# Side-chain substitutions in a nanobody against a Halovenus HTH domain

A surface that mixes carboxylates with aliphatic and aromatic groups poses a chemical problem: a binder must cover the nonpolar atoms without stranding charged ones away from water or a hydrogen-bond partner. The site considered here, formed by helices and loops of an HTH domain-containing protein from Halovenus, is such a surface. The binder is a nanobody (VHH).

Target sequence: MSEHGRETTYGLEDVTAVFEAREDYAEPLTATEVADELGCSRRTALNKLHDLESETDLTSKTVGARSRVWWIPVHV

Starting nanobody: QVQLVETGGGLVQPGGSLRLSCTASGFLANAKIMTWYRQAPGKQRELVAVINSALGTTNYTDSVRGRFTISRDNTKNMVYLQMNSLKPEDTAVYYCNVVLSKSWGQGTQVTVSS

In silico complex, binder last:
């Protein structure tokens, strides 16, 4: 058994799966939308989105006044 | 980090077939969306095929639709590209990838002799 995360129920793969389950997997999502799918707080989802963005090609930008969206970058 | 290994390339005559294989391991190896890309000499890398295991769907760039089939082995982290009715314009290095991966494998060369 490797080092366990205390009561950690999801990892970066779980956040990735939120995007993968969309009909358009490149659809931009807000932290609130990700949180709703994971069943966690917006703050938790935001932290995980930042972690995933730092480790992967996940991309984000600010839209409107202070909203941020994340998406899987794809070109086809 | 994810490790990607492509195999199965080779030299084939027009109209021939090849089956490419891709093994993914490491971080994101369990991603539900896996892809094949190709890069011909002097051209930009282009997406060829996508398999989405979360939705059970596949999609293809127009130039290969009906000729190429992407598939995945549910018991392994392996993805395949069955290439039929090959044409000289399919000549390229083929790469697989998992969605969101920053890294690439070495690719496998496919050459269709004219």
């Amino acid at each position: 058994m490797s080092e366990h995360g205390r009561e950690t129920t999801y990892g970066l793969e779980d956040v990735t799966a939120v995007f993968e389950a969309r009909e358009d997997y490149a659809e931009p999502l807000t932290a609130t939308e990700v949180a709703d799918e994971l069943g966690c707080s917006r703050r938790t989802a935001l932290n995980k989105l930042h972690d995933l963005e730092s480790e992967t090609d996940l991309t984000s930008k600010t839209v409107g006044a202070r909203s941020r969206v994340w998406w899987i970058p794809v070109h086809v | 980090q994810v490790q990607l290994v492509e195999t199965g390339g080779g030299l084939v005559q027009p109209g021939g077939s090849l089956r490419l294989s891709c093994t993914a391991s490491g971080f994101l190896a369990n991603a539900k969306i896996m892809t094949w890309y190709r890069q011909a000499p002097g051209k930009q890398r282009e997406l060829v095929a996508v398999i989405n295991s979360a939705l059970g769907t596949t999609n293809y760039t127009d130039s290969v639709r009906g000729r190429f089939t992407i598939s995945r082995d549910n018991t392994k982290n392996m993805v395949y590209l069955q290439m039929n009715s090959l044409k000289p314009e399919d000549t390229a290095v083929y790469y697989c990838n998992v969605v969101l991966s920053k890294s690439w494998g070495q690719g496998t060369q496919v050459t269709v002799s004219s």

Every structure, gain, loss and neutral effect described here is computed rather than measured. Numbering runs sequentially along each chain and follows no antibody scheme. Target residues are marked as such, and all others belong to the nanobody. Each variant is compared with its parent sequence, the best design at that point.

## K32N+S101H+K102Y

In CDR1, K32 lies against target E20 and makes a backbone hydrogen bond to it. In CDR3, S101 grazes target D57 and K102 rests on target T56. With all three replaced, the modelled interaction gets weaker. The variant has no reliable placement, and no single substitution can be blamed.

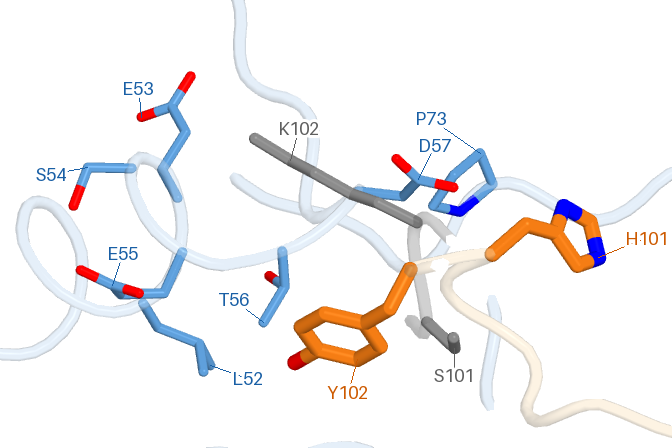
K102Y and S101H, overlaid on the parent's pose near target T56 and D57, with old side chains gray, new ones orange and target residues blue. Dashes in these pictures mark polar contacts in a single prediction; some don't hold up in repeat predictions, and the text doesn't count them.

## N52F+L55V

In CDR2, N52 hydrogen-bonds to the backbone of target E20, while L55 contacts target A21 and E23. Computed binding goes down with this pair, and the pose is uncertain. Phenylalanine cannot supply the amide's hydrogen bond, which may contribute.

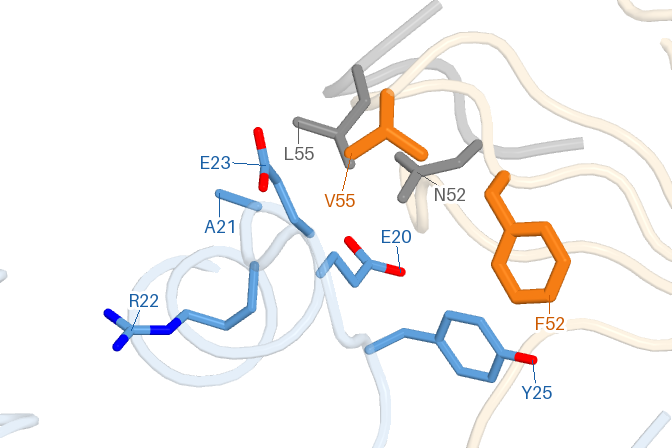
N52F and L55V beside target E20, A21, E23 and Y25.

## N52R+L100I

This variant replaces N52, the partner of the target E20 backbone, and CDR3 residue L100, which contacts target T56, D57, L58 and I72. The combination is expected to hurt. R52 bonds instead to the backbone of target R22 and E23. I100 reaches target T16 and L52 and retains a backbone-to-backbone hydrogen bond with target D57. These contacts do not explain the decline.

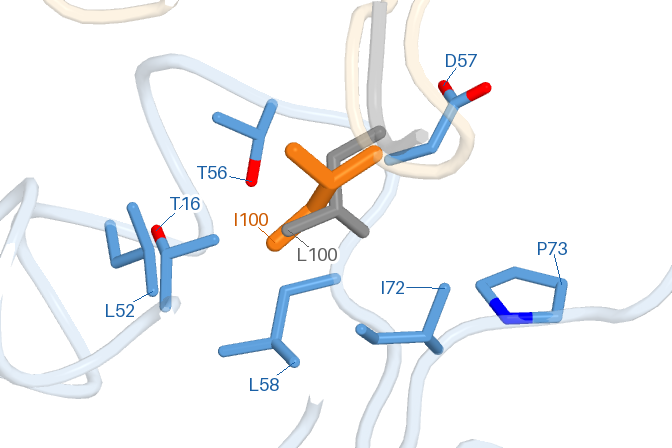
L100I among target T16, L52, T56, D57 and I72.

## I33G

I33 in CDR1 lies against target E20 and Y25, with a backbone hydrogen bond to the glutamate. Glycine makes the modelled interaction weaker. No dependable pose emerges, but removing the side chain probably sacrifices packing and loosens the backbone.

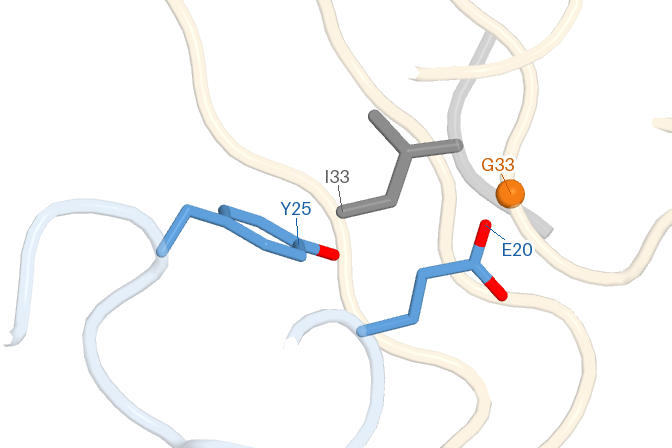
I33G next to target E20 and Y25.

## V99S

V99 in CDR3 contacts target E20 and I72. With serine there, computed binding goes down. S99 hydrogen-bonds to target E20 but leaves target I72, while N59 and K102 gain contacts with target V76 and D57, respectively. The new polar bond apparently does not repay the lost nonpolar packing.

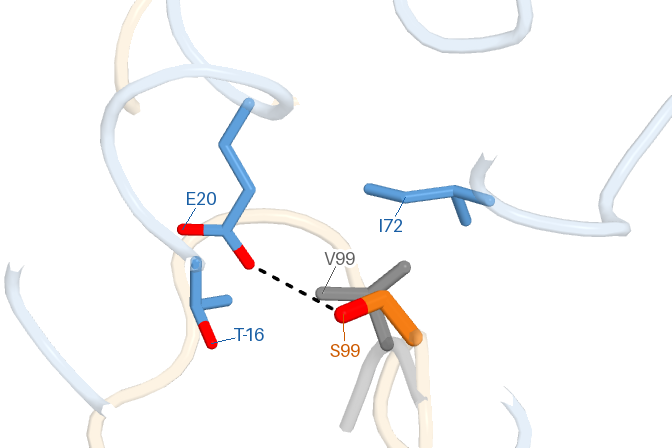
V99S with target T16, E20 and I72.

## V99Y

The same valine, beside target E20 and I72, now becomes tyrosine. The modelled interaction gets much weaker, and the nanobody cannot be placed with confidence. The ring may be too large for the space that valine occupies.

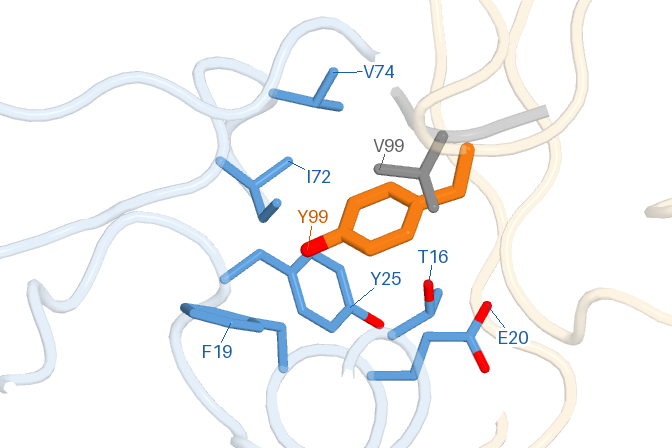
V99Y near target F19, E20, I72 and V74.

## A31S+L100I+K102R

A31 in CDR1 only brushes target E20, L100 sits among target T56, D57, L58 and I72, and K102 touches target T56. Computed binding goes up, and this variant becomes the parent sequence.

S31 hydrogen-bonds to target E20, and I100 packs against target T16, L52, T56 and I72. R102 forms a salt bridge with target D57 and hydrogen bonds to the backbone of target E53, S54 and T56. Its guanidinium group plausibly suits the carbonyls exposed at this helix end, although the three contributions cannot be separated. Elsewhere, N59 gains target V76 and V99 gains target V74, while I33 and N52 lose their hydrogen bonds to target E20 and F27 leaves target T56.

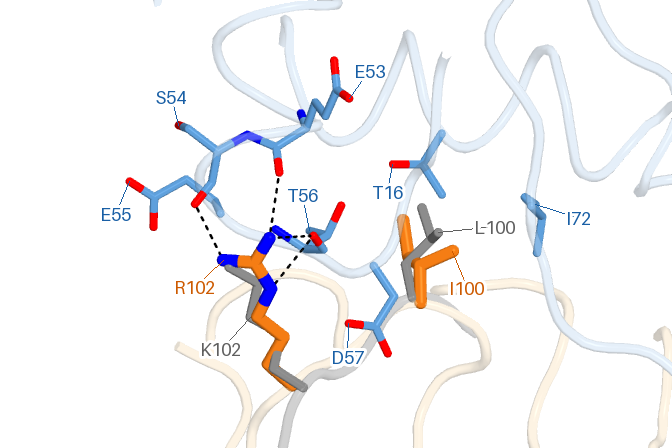
L100I and K102R with target T16, E53, S54, T56, D57 and I72.

## G26P+F27Y+L55I

In CDR1, G26 skims target E13 and F27 rests on target L12 and E13; in CDR2, L55 meets target E23. Together these substitutions are expected to hurt considerably. No trustworthy pose is available, though proline could distort CDR1 and the added hydroxyl could be costly to bury.

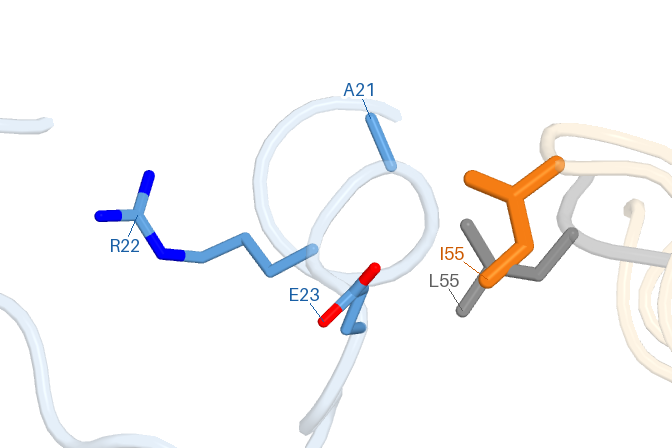
L55I beside target A21, R22 and E23.

## N59T

N59 in CDR2 contacts target V76. Threonine weakens the modelled interaction. T59 has no persistent partner, and V50 also loses target V76, suggesting that the shorter, branched side chain supports this edge of the interface less well.

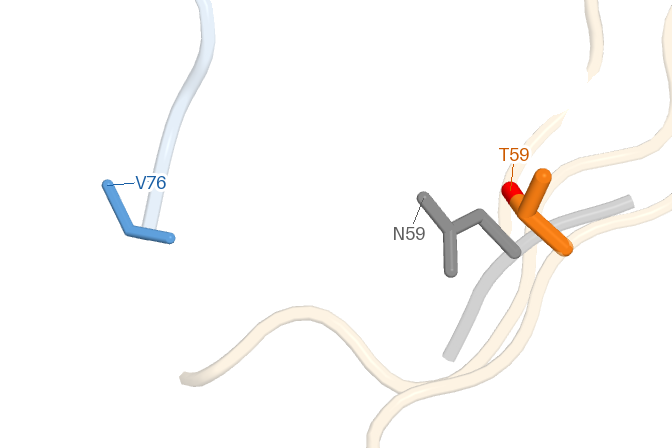
N59T and target V76.

## N52Y+V99F

In the parent sequence, N52 makes only marginal contact with target E20 and Y25, while V99 lies on target I72 and V74. Computed binding goes down sharply with the two aromatics. Y52 hydrogen-bonds to target Y25, and F99 spreads across target T16, F19, E20, L52, T56 and I72. I100 loses target T16 and L52, so phenylalanine may displace its neighbour, although Y52 could share the blame.

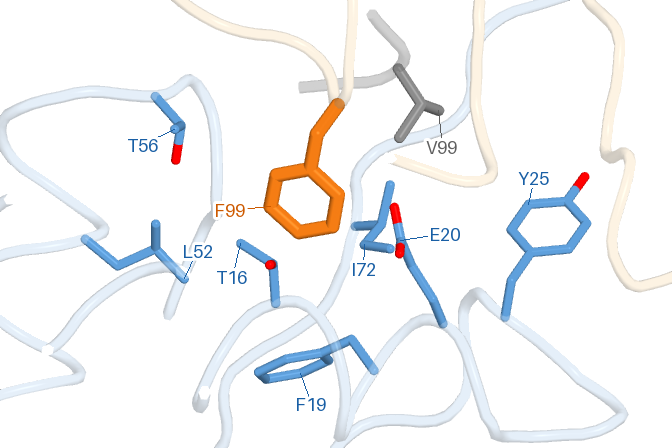
V99F among target T16, F19, L52 and I72.

## F27W+A29P

F27 covers target L12 and E13, and A29 lightly touches the latter. When both change, the modelled interaction gets far weaker. W27 contacts target T9 and L12, P29 has no lasting contact, and N59 loses target V76. Indole bulk or proline rigidity may shift CDR1.

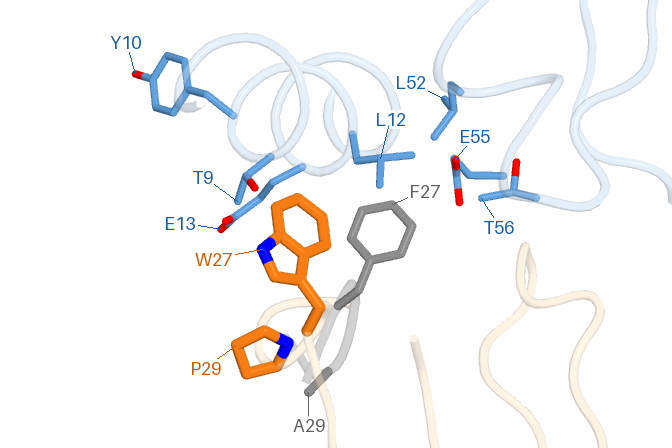
F27W and A29P near target T9, L12 and E13.

## I100R

I100 packs against target T16, L52, T56 and I72, and its backbone pairs with that of target D57. Arginine here is expected to hurt badly. The resulting pose is unreliable, but burying a long, charged side chain in a largely nonpolar pocket is a likely cause.

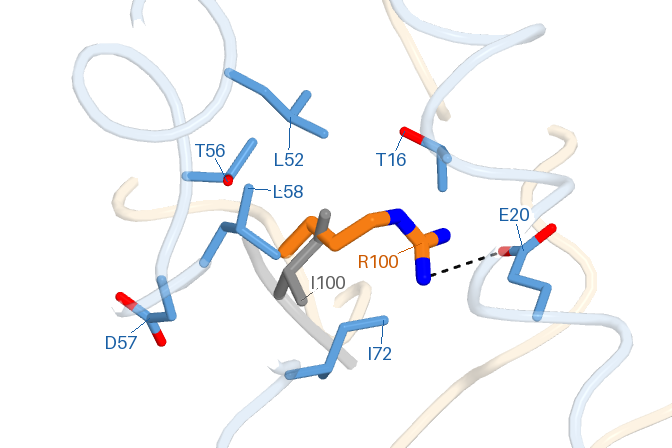
I100R among target T16, L52, T56 and I72.

## K32Q

K32 contacts target E20 and bonds to it through the backbone. Computed binding is essentially unchanged with glutamine, and the parent sequence stays. Q32 keeps both interactions, although I100 loses target L52. A positive charge therefore seems dispensable at position 32.

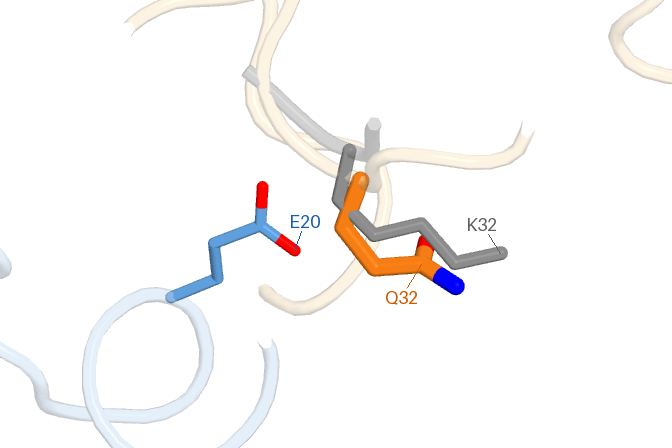
K32Q beside target E20.

## V50I+L55V

In CDR2, V50 touches target V76 and L55 touches target E23. The modelled interaction gets stronger, and both substitutions are carried forward. I50 spans target Y25 and V76, whereas V55 only skims target E20, A21 and R22. The extra carbon at position 50 may fill a nonpolar gap, but its effect is not isolated.

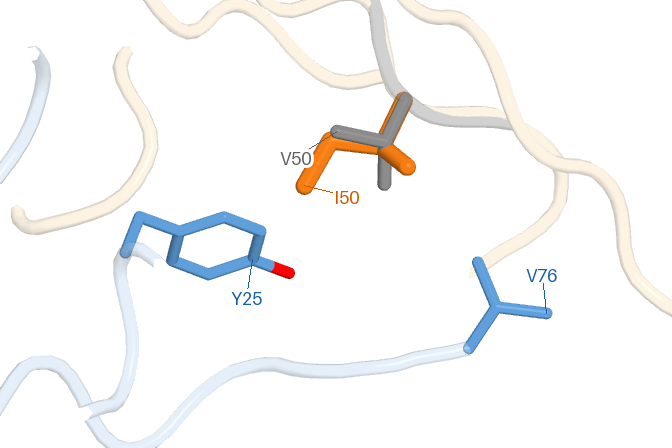
V50I with target Y25 and V76.

## S31T+I50T

S31 hydrogen-bonds to target E20, and I50 bridges target Y25 and V76. With threonine at both positions, computed binding goes down steeply. T31 trades the hydrogen bond for contact with target T16, and T50 has no stable partner. N59, V99 and I100 lose target V76, V74 and L52, respectively, suggesting that the local losses loosen the wider interface.

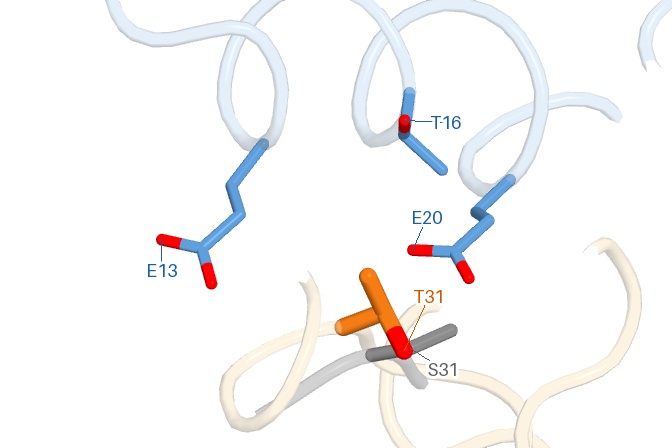
S31T near target E13, T16 and E20.

## K32R+I100L

K32 adjoins target E20, while I100 occupies the pocket of target T16, L52, T56 and I72. This pair is expected neither to help nor to hurt, and it is not retained. R32 reproduces the lysine contacts. L100 exchanges packing on target L52 for target D57 and L58 and keeps its backbone bond, so either isomer appears to fit.

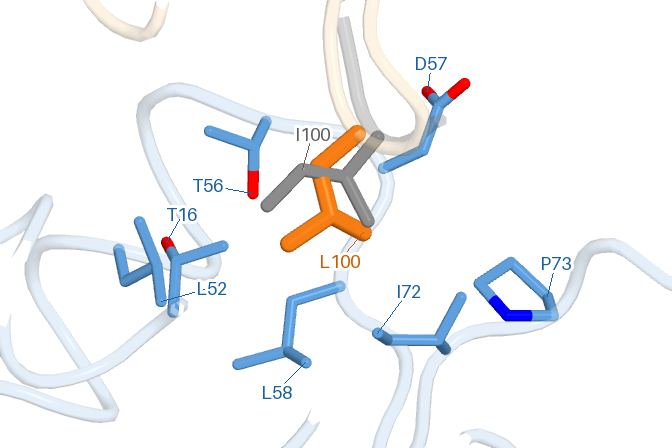
I100L among target T16, L52, D57, L58 and I72.

## K32W

Tryptophan replaces the lysine beside target E20. The modelled interaction becomes much weaker. W32 preserves both the packing and the backbone bond, while I100 loses target L52. Because the neutral K32Q variant shows the same loss, the contacts do not account for this result; indole bulk is one possibility.

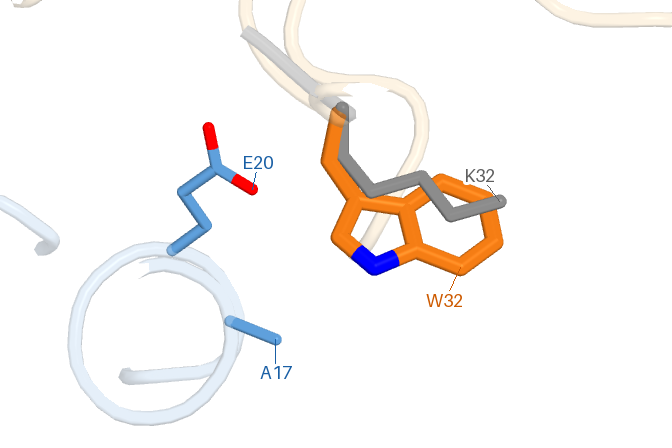
K32W with target A17 and E20.

## L28K

L28 in CDR1 lies on target E13 and T16 and makes a backbone hydrogen bond to the former. Computed binding goes down with lysine. K28 holds no steady contact, and I100 loses packing on target T16 while gaining it on target D57. Leucine's fit against the helix seems more valuable than a charge complementary to the glutamate.

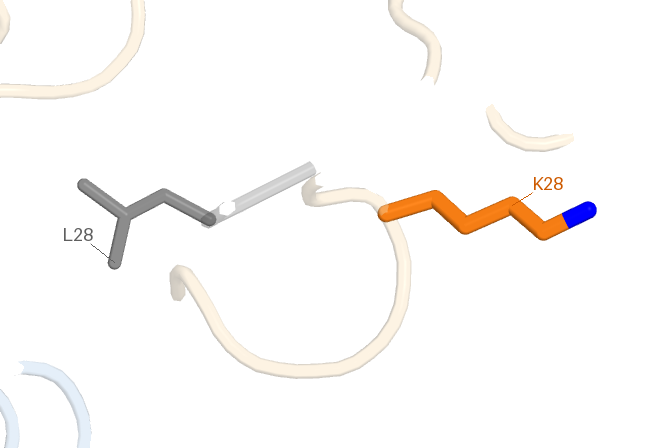
L28K, with the parent nanobody overlaid on the variant's pose and no target residue near enough to draw.

## K32H

K32, with its packing and backbone bond to target E20, becomes histidine. Computed binding goes up, and the substitution is kept. H32 makes the same contacts, while A54 gains target E20 and V55 gains target A21. The compact ring may let CDR2 settle closer, an indirect benefit that flexible side chains and the larger indole apparently do not offer.

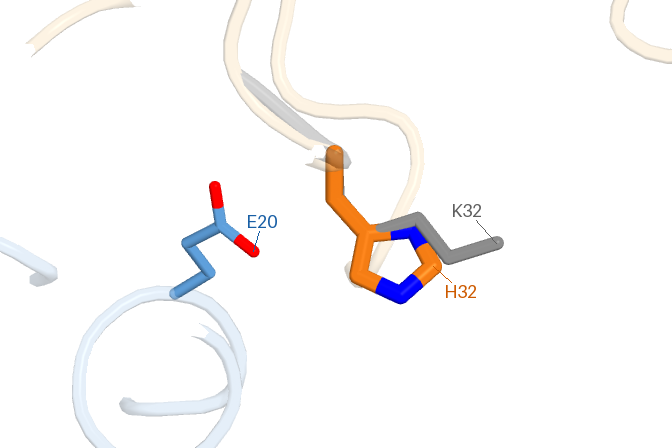
K32H beside target E20.

## The resulting design

The best design overall is A31S+K32H+V50I+L55V+L100I+K102R. Its modelled interaction is much stronger than that of the starting nanobody, and its interface is predicted with confidence. I33 and N52 again form their hydrogen bonds to target E20.

Final sequence: QVQLVETGGGLVQPGGSLRLSCTASGFLANSHIMTWYRQAPGKQRELVAIINSAVGTTNYTDSVRGRFTISRDNTKNMVYLQMNSLKPEDTAVYYCNVVISRSWGQGTQVTVSS

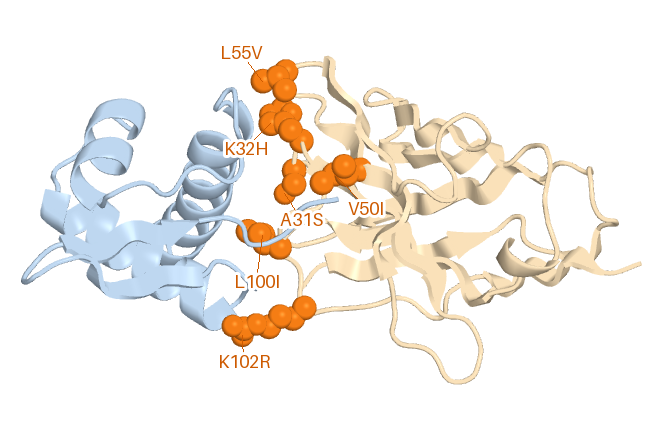
The whole final complex, with the target pale blue, the nanobody pale orange and side chains that differ from the start as orange spheres.

## What this target wants from a binder

In CDR3, the predictions favor aliphatic side chains of moderate size: valine at 99 against target I72 and V74, and isoleucine or probably leucine at 100, with its backbone paired to target D57. Arginine at 102, introduced with other substitutions, engages that aspartate and the neighbouring carbonyls.

Around target E20, they favor hydrogen bonds and close packing from S31, H32, I33 and N52, with no evident need for a countercharge. At the flanks, they favor nonpolar cover: F27 and L28 along the helix bearing target L12 and E13, and I50 across target Y25 and V76, with N59 alongside.

The predictions disfavor a positive charge at 28 or 100, glycine at 33, tryptophan at 32, threonine at 59, and serine or tyrosine at 99. Bulky residues at 52, phenylalanine at 99, larger rings at 27, prolines in CDR1 and threonine at 31 or 50 are also suspect, though they appear only in combinations. Added contacts are not expected to help when they come at the expense of well-fitted aliphatic packing.